Mutating a nanobody against an ABM domain-containing protein

The target is an ABM domain-containing protein from an Oscillospiraceae bacterium: MYNIYVVFKCFEGKREAFIERVKKEGIVDAVRSEDGCYMYDYYFSEKDPNELLLIEKWETKRHQEIHIAQPHMAKLREFKNDYIESTALGEFEIK

The starting nanobody, numbered sequentially along its chain: QVQLVESGGGLVQAGGSLRLSCAASGSIFSSYDMGWYRQAPGKQRDFLAVITTDSLAGYADSVKGRFTISRDNAKNTAYLQMNSLKVEDTAVYYCAAEKYGYGEYAYWGQGTQVTVSS

The two are predicted to dock like this:
């Protein structure tokens, strides 16, 4: 299992609009339909109303690399920076 | 540290072709996905293409079929082959090194001008 976390810091008041846009563009459904996608879920920060977490679980690293190259990911790149001020990313394992 | 330097830009007539190069200094080039972006005057920087460490390529709809991204890890270089150029392709073209596909880049090049005349 190849696991990625992504912390998005949104511009003031943009967190909910970002998720609405990602859903409207069909990106959530498209990612969840990719081969090897076990998880693609967004979580709101309890403490910071402008912060959200994305958790991705892929069968293999190659599945995540194929995901990077998908047209729906290109679509996300086109609008993400209207909503997102900064991003922190990493890999993780479940023990 | 990784530095990226774009080259190959210039003036070309509509319908013509150009090949851009992005030369990376540093030993870690092969661990990054490579992307190409462009910015026209008064516009936001637009995504064009990405190539993964495993050489899988993705394209924006506006350039699919006309542009081809490639990489040569032995030369620490990424390329953008641009065919059937249009006046609206006029912009500064940037390469970038990224991970995980979210457009968060550790390194950007300084850009190379492409001008397409009618």
């Amino acid at each position: 299992m190849y696991n990625i976390y992504v912390v998005f810091k949104c511009f003031e008041g943009k967190r909910e609009a970002f998720i609405e846009r990602v859903k409207k563009e069909g990106i959530v459904d498209a990612v969840r339909s990719e081969d090897g996608c076990y998880m693609y879920d967004y979580y709101f920060s309890e403490k910071d109303p402008n912060e959200l977490l994305l958790i991705e679980k892929w069968e293999t690293k190659r599945h995540q690399e194929i995901h990077i190259a998908q047209p729906h990911m290109a679509k996300l790149r086109e609008f993400k920076n209207d909503y997102i001020e900064s991003t922190a990313l990493g890999e993780f394992e479940i023990k | 540290q990784v530095q990226l330097v774009e080259s190959g830009g210039g003036l070309v007539q509509a319908g013509g072709s150009l090949r851009l190069s992005c030369a990376a200094s540093g030993s870690i080039f092969s661990s990054y996905d490579m992307g190409w972006y462009r910015q026209a005057p008064g516009k936001q920087r637009d995504f064009l293409a990405v190539i993964t460490t495993d050489s899988l390529a993705g394209y924006a709809d506006s350039v699919k079929g006309r542009f081809t991204i490639s990489r040569d890890n032995a030369k620490n270089t990424a390329y953008l082959q641009m065919n059937s150029l249009k006046v609206e392709d006029t912009a500064v073209y940037y390469c970038a090194a990224e991970k995980y596909g979210y457009g968060e880049y550790a390194y950007w090049g300084q850009g190379t001008q492409v001008t397409v005349s009618s």

Every structure and outcome here comes from computation, and no affinity has been measured.

Problem. Gly58, in the binder's CDR2, only grazes the target's Ala69. What does G58S do?

Solution. Predicted binding is unchanged. Ser58 rests against Ala69 and hydrogen-bonds to its backbone, but other contacts fade, including the binder's Val50 with the target's Ile68. Gains and losses probably cancel, and the starting design remains the running best.

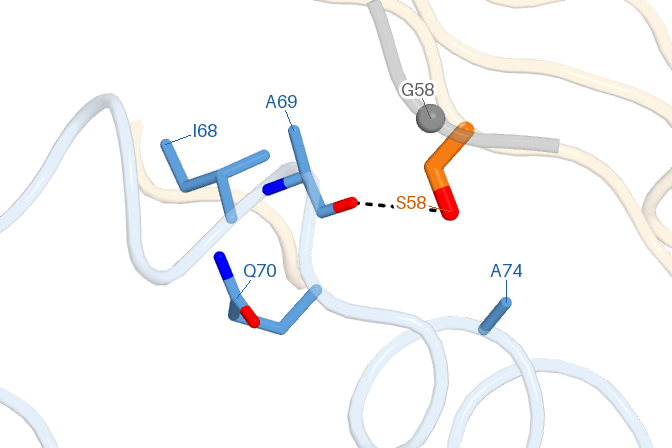
G58S near the target's Ile68, Ala69 and Ala74, with the old side chain in gray, the new one in orange and target residues in blue. The close-ups each come from a single predicted structure, whose polar contacts are dashed; the text counts only contacts that most of the models share.

Problem. The binder's Tyr102, in CDR3, nestles among the target's Val6, Phe8, Leu54, Glu56, Met73, Leu76 and Leu89, hydrogen-bonding to Glu56 and, through its backbone, to Lys80. Tyr105 has no lasting target contact. How do Y102I and Y105F fare together?

Solution. The mutant is predicted to bind about as well, and is set aside. Ile102 reaches only Val6 and Leu89, while Phe105 stays clear of the target. The contacts do not explain why losing so much costs so little.

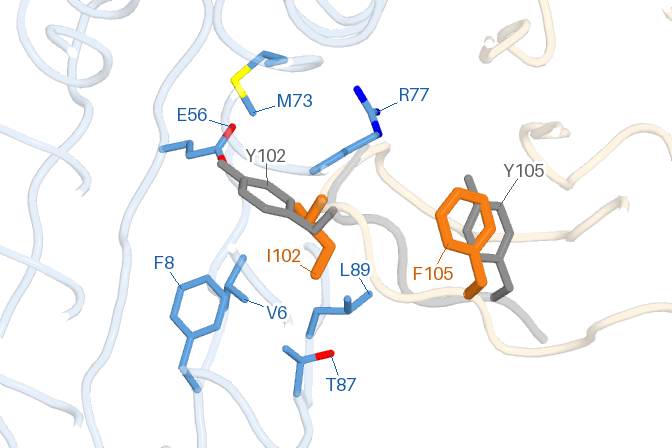
Y102I and Y105F, with target residues including Val6, Phe8, Glu56 and Leu89.

Problem. In the binder's CDR2, Thr52 lies against the target's Glu65 and Ile68. In CDR3, Tyr100 covers the target's Ile4, Leu89 and Glu91, with a hydrogen bond to Glu91 and another from its backbone to Gln64. What follows from T52H with Y100M?

Solution. This is expected to be a far weaker binder, and both mutations are dropped. The model cannot place it reliably, so its contacts are unknown. Histidine may crowd a site suited to threonine, or methionine may be a poor substitute for tyrosine's ring and hydroxyl; the pair cannot tell us which.

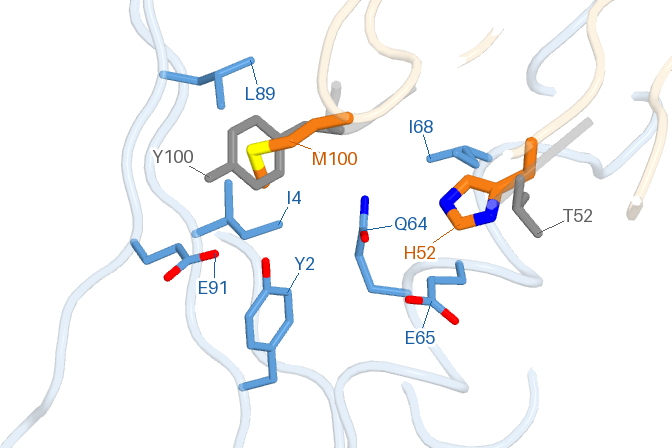
T52H and Y100M, with the target's Ile4, Gln64, Glu65, Ile68, Leu89 and Glu91.

Problem. Return to the binder's Tyr102, in its largely hydrophobic pocket with a hydrogen bond to the target's Glu56. What happens with the larger ring of Y102W?

Solution. The predicted effect is neutral, so tyrosine stays. Trp102 touches the target's Val6, Phe8, Met73, Leu76, Lys80 and Leu89 without tyrosine's hydrogen bonds. The binder's Glu98 loses its salt bridge to the target's Arg77, while its Tyr105 meets Thr87 and Ala88. Nonpolar contact may make up for the lost polar bonds.

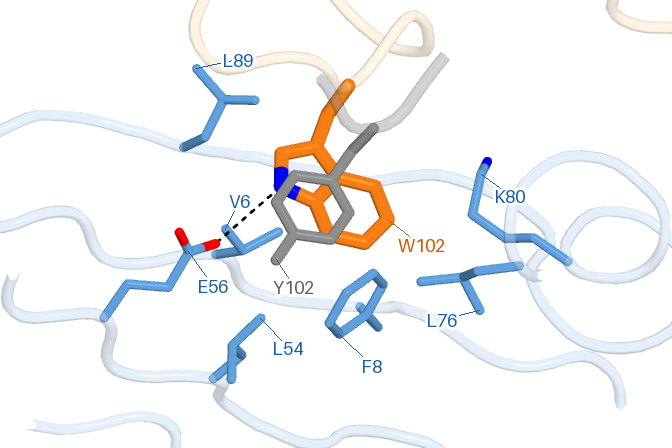
Y102W among the target's Val6, Phe8, Glu56, Leu76, Lys80 and Leu89.

Problem. Asp54, in the binder's CDR2, forms a salt bridge with the target's Arg62 and sits close to the target's similarly charged Glu65. What is the effect of D54S?

Solution. Predicted binding is improved, and this mutant becomes the running best. Ser54 hydrogen-bonds to both Arg62 and Glu65, and its backbone also bonds to Glu65. A neutral hydroxyl can partner either charge, so relief from repulsion probably outweighs the lost salt bridge.

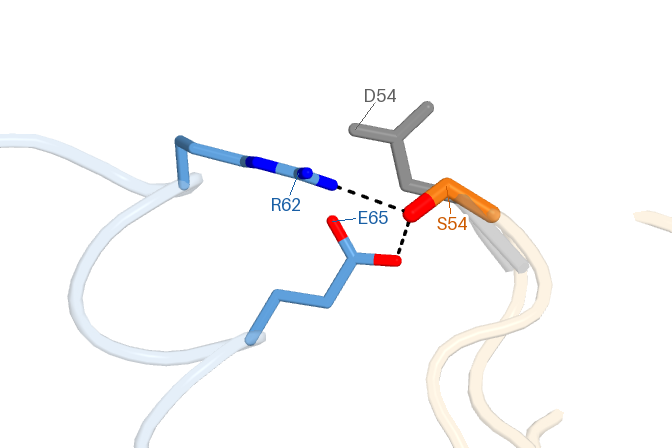
D54S beside the target's Arg62 and Glu65.

Problem. In the running best, Val50 of CDR2 touches the target's Ile68 and Arg77, and Glu104 of CDR3 leans on the target's Thr87. What do V50Q and E104D bring?

Solution. No real change in binding is predicted, and neither is kept. Gln50 hydrogen-bonds to Arg77, and Asp104 touches Thr87 and Leu89. The binder's Asp61 gains a salt bridge to the target's Lys75, but its Tyr37 and Glu98 lose their bonds to Arg77. That arginine seems merely to exchange partners.

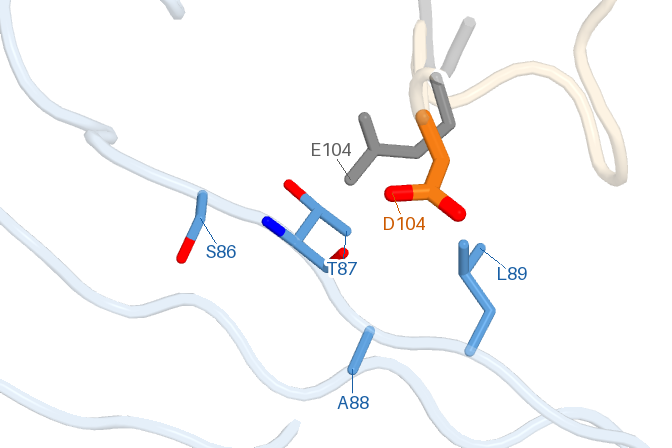
E104D beside the target's Ser86, Thr87, Ala88 and Leu89.

Problem. The binder's Leu56, in CDR2, rests on Glu65 and Ile66 of a target helix. How does L56F compare?

Solution. Predicted binding holds level, and leucine stays. Phe56 keeps both contacts and reaches the target's Arg62, but the binder's Ser54 loses its hydrogen bond to that arginine, and Val50 leaves the target's Ile68. The extra reach apparently just offsets these losses.

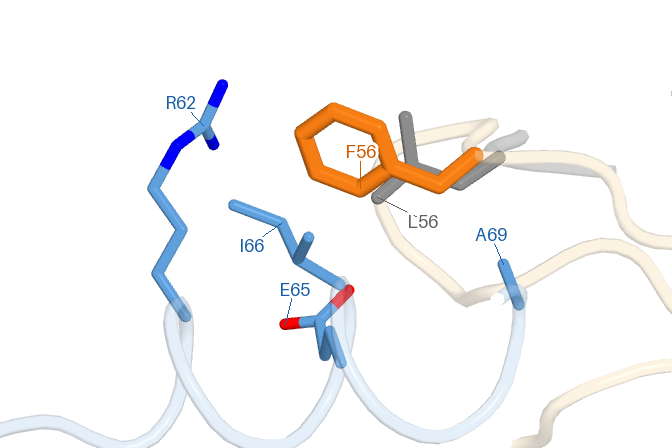
L56F with the target's Arg62, Glu65, Ile66 and Ala69.

Problem. The binder's Ala57, in CDR2, just brushes the target's Ala69, and Tyr105, in CDR3, has no persistent partner on the target. What comes of A57T with Y105G?

Solution. The mutant is expected to be a stronger binder, and both mutations enter the running best. Thr57 still only brushes Ala69, and Gly105 makes no stable contact, so the contacts offer no explanation. A change in loop shape is possible, but neither mutation can be credited alone.

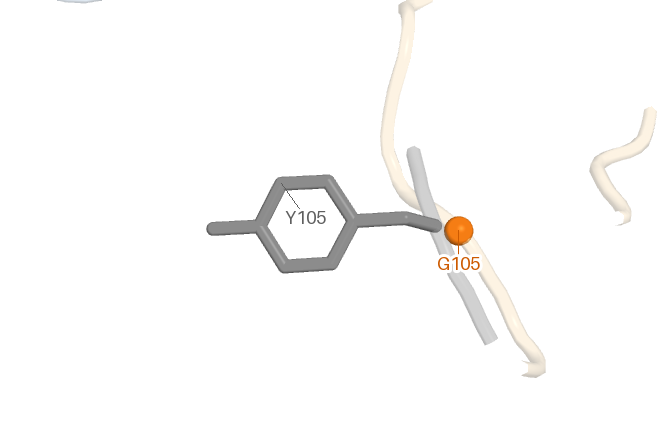
Y105G, with no target residue near enough to be drawn.

Problem. In the binder's CDR3, Lys99 skims the target's Leu89 and Glu104 lies against the target's Thr87. What happens with K99S and E104Q?

Solution. The predicted effect is strongly negative, and the pair is discarded. Ser99 still skims Leu89, while Gln104 hydrogen-bonds to the target's Asn81 and the backbone of Ile84. The binder's Tyr100 and Tyr102 lose touch with the target's Gly90 and Leu76, respectively. Either mutation, or both, may unsettle the loop that seats these tyrosines, despite the new hydrogen bonds.

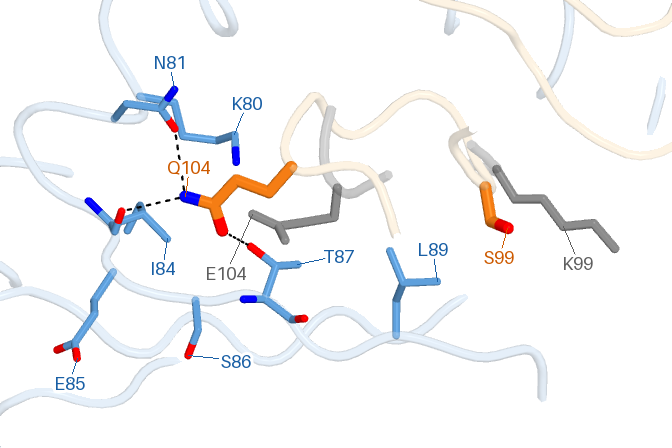
K99S and E104Q, with the target's Asn81, Ile84, Thr87 and Leu89.

Problem. The binder's Tyr102 still occupies its pocket and hydrogen-bonds to the target's Glu56. What does Y102F, which removes only the hydroxyl, do?

Solution. This mutant is predicted to bind worse, so tyrosine is retained. Phe102 touches the target's Val6, Phe8, Lys80 and Leu89, but loses the hydrogen bonds and the contacts with Leu54, Met73 and Leu76. The missing hydroxyl cannot be the whole story, since the isoleucine and tryptophan mutants also lack it and hold level. Those come from the starting design, so the surrounding sequence may matter.

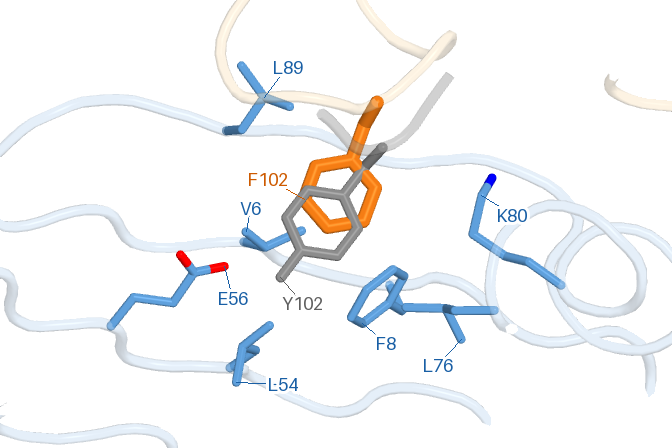
Y102F among the target's Val6, Phe8, Leu54, Glu56, Leu76, Lys80 and Leu89.

Problem. Ser55, in the binder's CDR2, makes no lasting contact with the target. What about S55G?

Solution. Predicted binding is unchanged, and serine stays. Gly55 has no regular partner either, which suggests that this side chain contributes little.

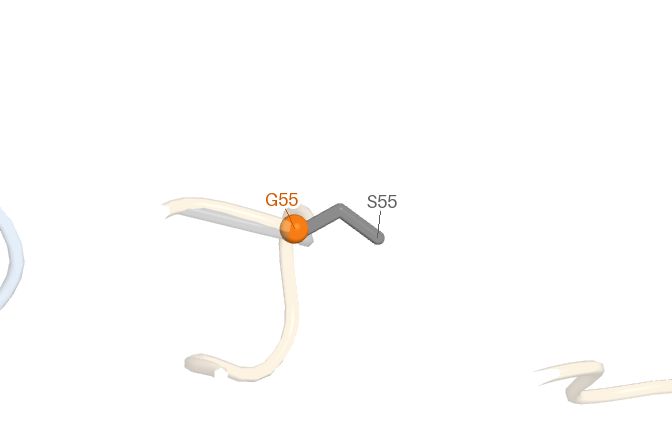
S55G, with no target residue within drawing range.

Problem. Ala106, at the end of the binder's CDR3, likewise has no consistent target contact. What about A106I?

Solution. The predicted effect is positive, and Ile106 joins the running best. It makes no consistent contact with the target, so the interface does not account for the gain. A larger, branched side chain might brace the loop from within the nanobody, though that is conjecture.

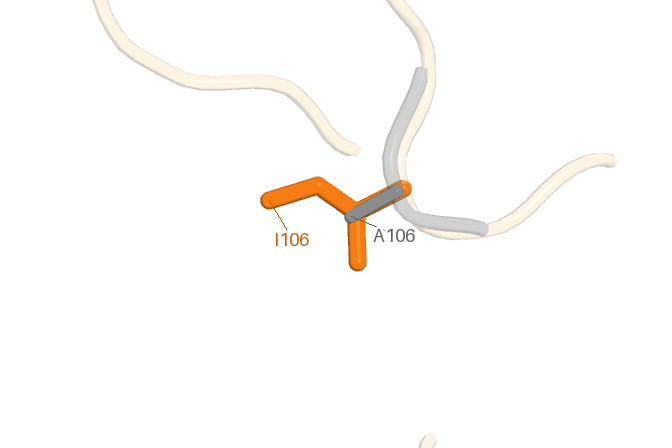
A106I, with no target residue close enough to appear.

Problem. The binder's Thr57 and Tyr59, in CDR2, lightly touch the target's Ala69 and Ala74, respectively. How do T57I and Y59W fare?

Solution. Predicted binding is reduced, and neither is carried forward. Ile57 and Trp59 make the same faint contacts as before, leaving the decline unexplained. The added nonpolar bulk finds no new target surface to cover.

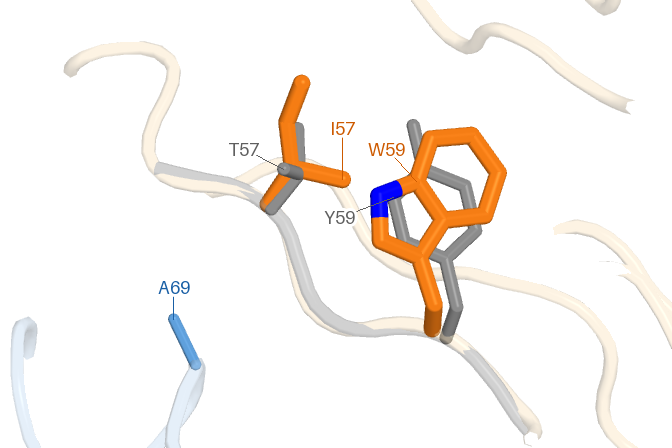
T57I and Y59W, with the target's Ala69.

Problem. Gly101 sits between the binder's Tyr100 and Tyr102, and its backbone hydrogen-bonds to the target's Arg77. What does G101R do?

Solution. A much weaker binder is expected, so glycine stays. The nanobody shifts on the target, and Arg101 only grazes Ala88, Leu89 and Gly90. The backbone bond to Arg77 goes, as do the bonds from the binder's Tyr37 to Arg77 and from its Asp61 to Glu78. Probably the site lacks room for a long side chain, and a positive charge near Arg77 may add to the difficulty.

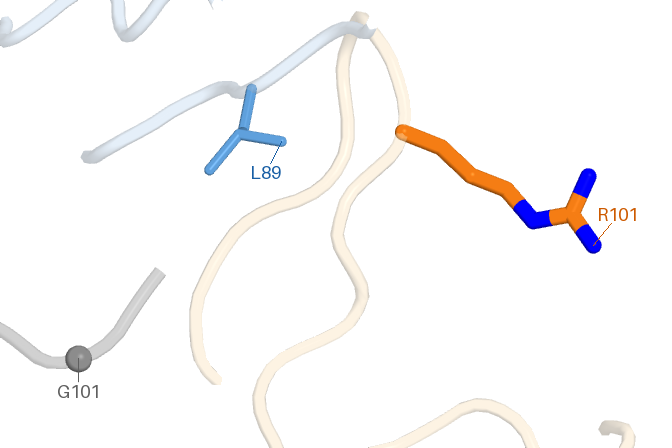
G101R near the target's Leu89, with the old binder laid onto the new pose.

Problem. The binder's Ser54 hydrogen-bonds to the target's Arg62 and Glu65. With Thr57, Gly105 and Ile106 now present, what is the effect of S54D?

Solution. The mutant is predicted to bind worse, and serine is kept. Asp54 regains the salt bridge to Arg62 and keeps the backbone bond to Glu65, but again puts negative charge beside that glutamate, which also loses its packing with the binder's Thr52. Serine is favored in both backgrounds, supporting the idea that repulsion outweighs the bridge.

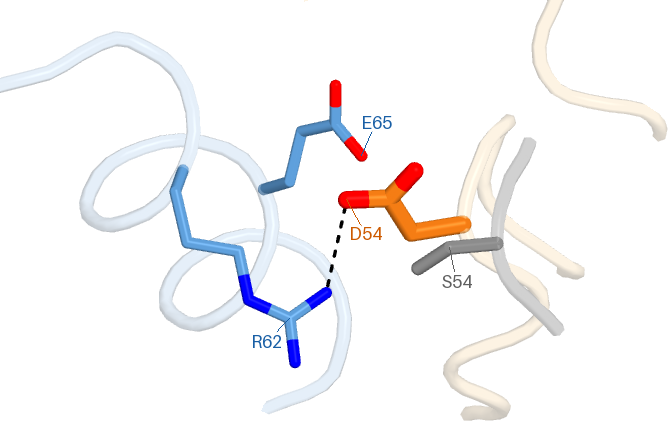
S54D beside the target's Arg62 and Glu65.

Problem. Asp33, in the binder's CDR1, makes only glancing contact with the target's Ile68. What does the longer side chain of D33E do?

Solution. Predicted binding stays about the same, and the mutation is not kept. Glu33 settles against Ile68, and the binder's Glu104 reaches the target's Leu89. Charged side chains probably gain little from touching these nonpolar residues.

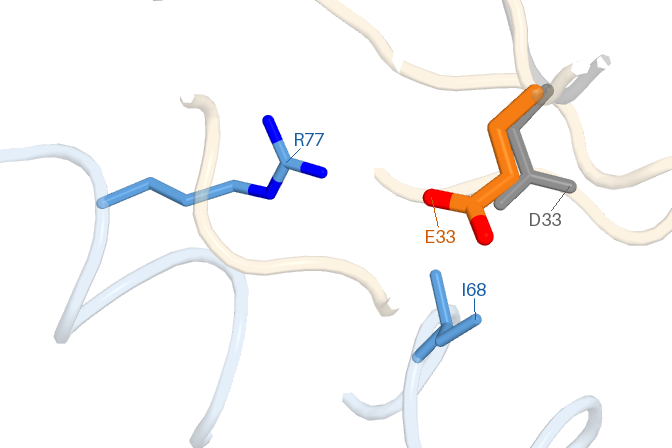
D33E with the target's Ile68 and Arg77.

The best design overall carries D54S, A57T, Y105G and A106I. Its interface is modelled with confidence, and it is predicted to bind far better than the starting nanobody: QVQLVESGGGLVQAGGSLRLSCAASGSIFSSYDMGWYRQAPGKQRDFLAVITTSSLTGYADSVKGRFTISRDNAKNTAYLQMNSLKVEDTAVYYCAAEKYGYGEGIYWGQGTQVTVSS

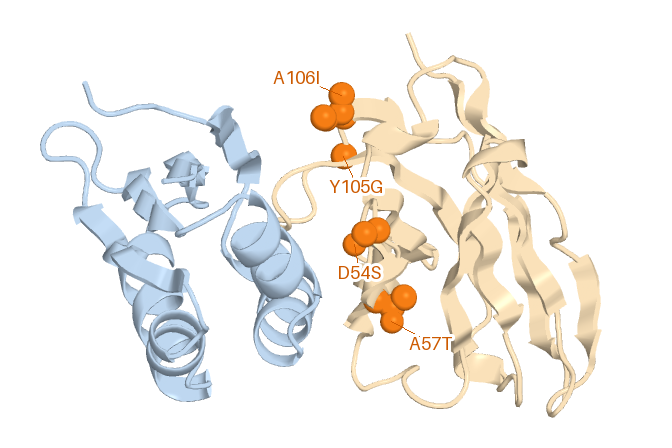
The whole final complex, with the target in pale blue, the binder in pale orange and the side chains that differ from the start as orange spheres.

What, then, does this target want? The predictions favor a CDR3 built around Tyr100, Gly101 and Tyr102. Tyr100 covers the target's strand residues Ile4, Leu89 and Glu91, Gly101 brings its bare backbone to Arg77, and Tyr102 fills the pocket by Val6, Phe8 and Leu76 while bonding to Glu56. No replacement tried at 102 improves on tyrosine, although tryptophan holds level. The binder's Tyr37, Phe47, Val50 and Glu98 further surround the target's Arg77.

Along the target's helix from Arg62 to Ile68, the predictions favor small, neutral hydroxyl residues at binder positions 52 to 54, all bonding to Glu65, with a hydrophobic side chain at 56. Only at 54 is this preference isolated. They also favor Thr57 together with Gly105, and Ile106, for reasons the contacts do not reveal.

They count against negative charge at 54, arginine at 101 and phenylalanine at 102, and against the pairs T52H with Y100M, K99S with E104Q, and T57I with Y59W. An added contact alone is a poor guide to predicted binding here, because it often comes with a loss elsewhere.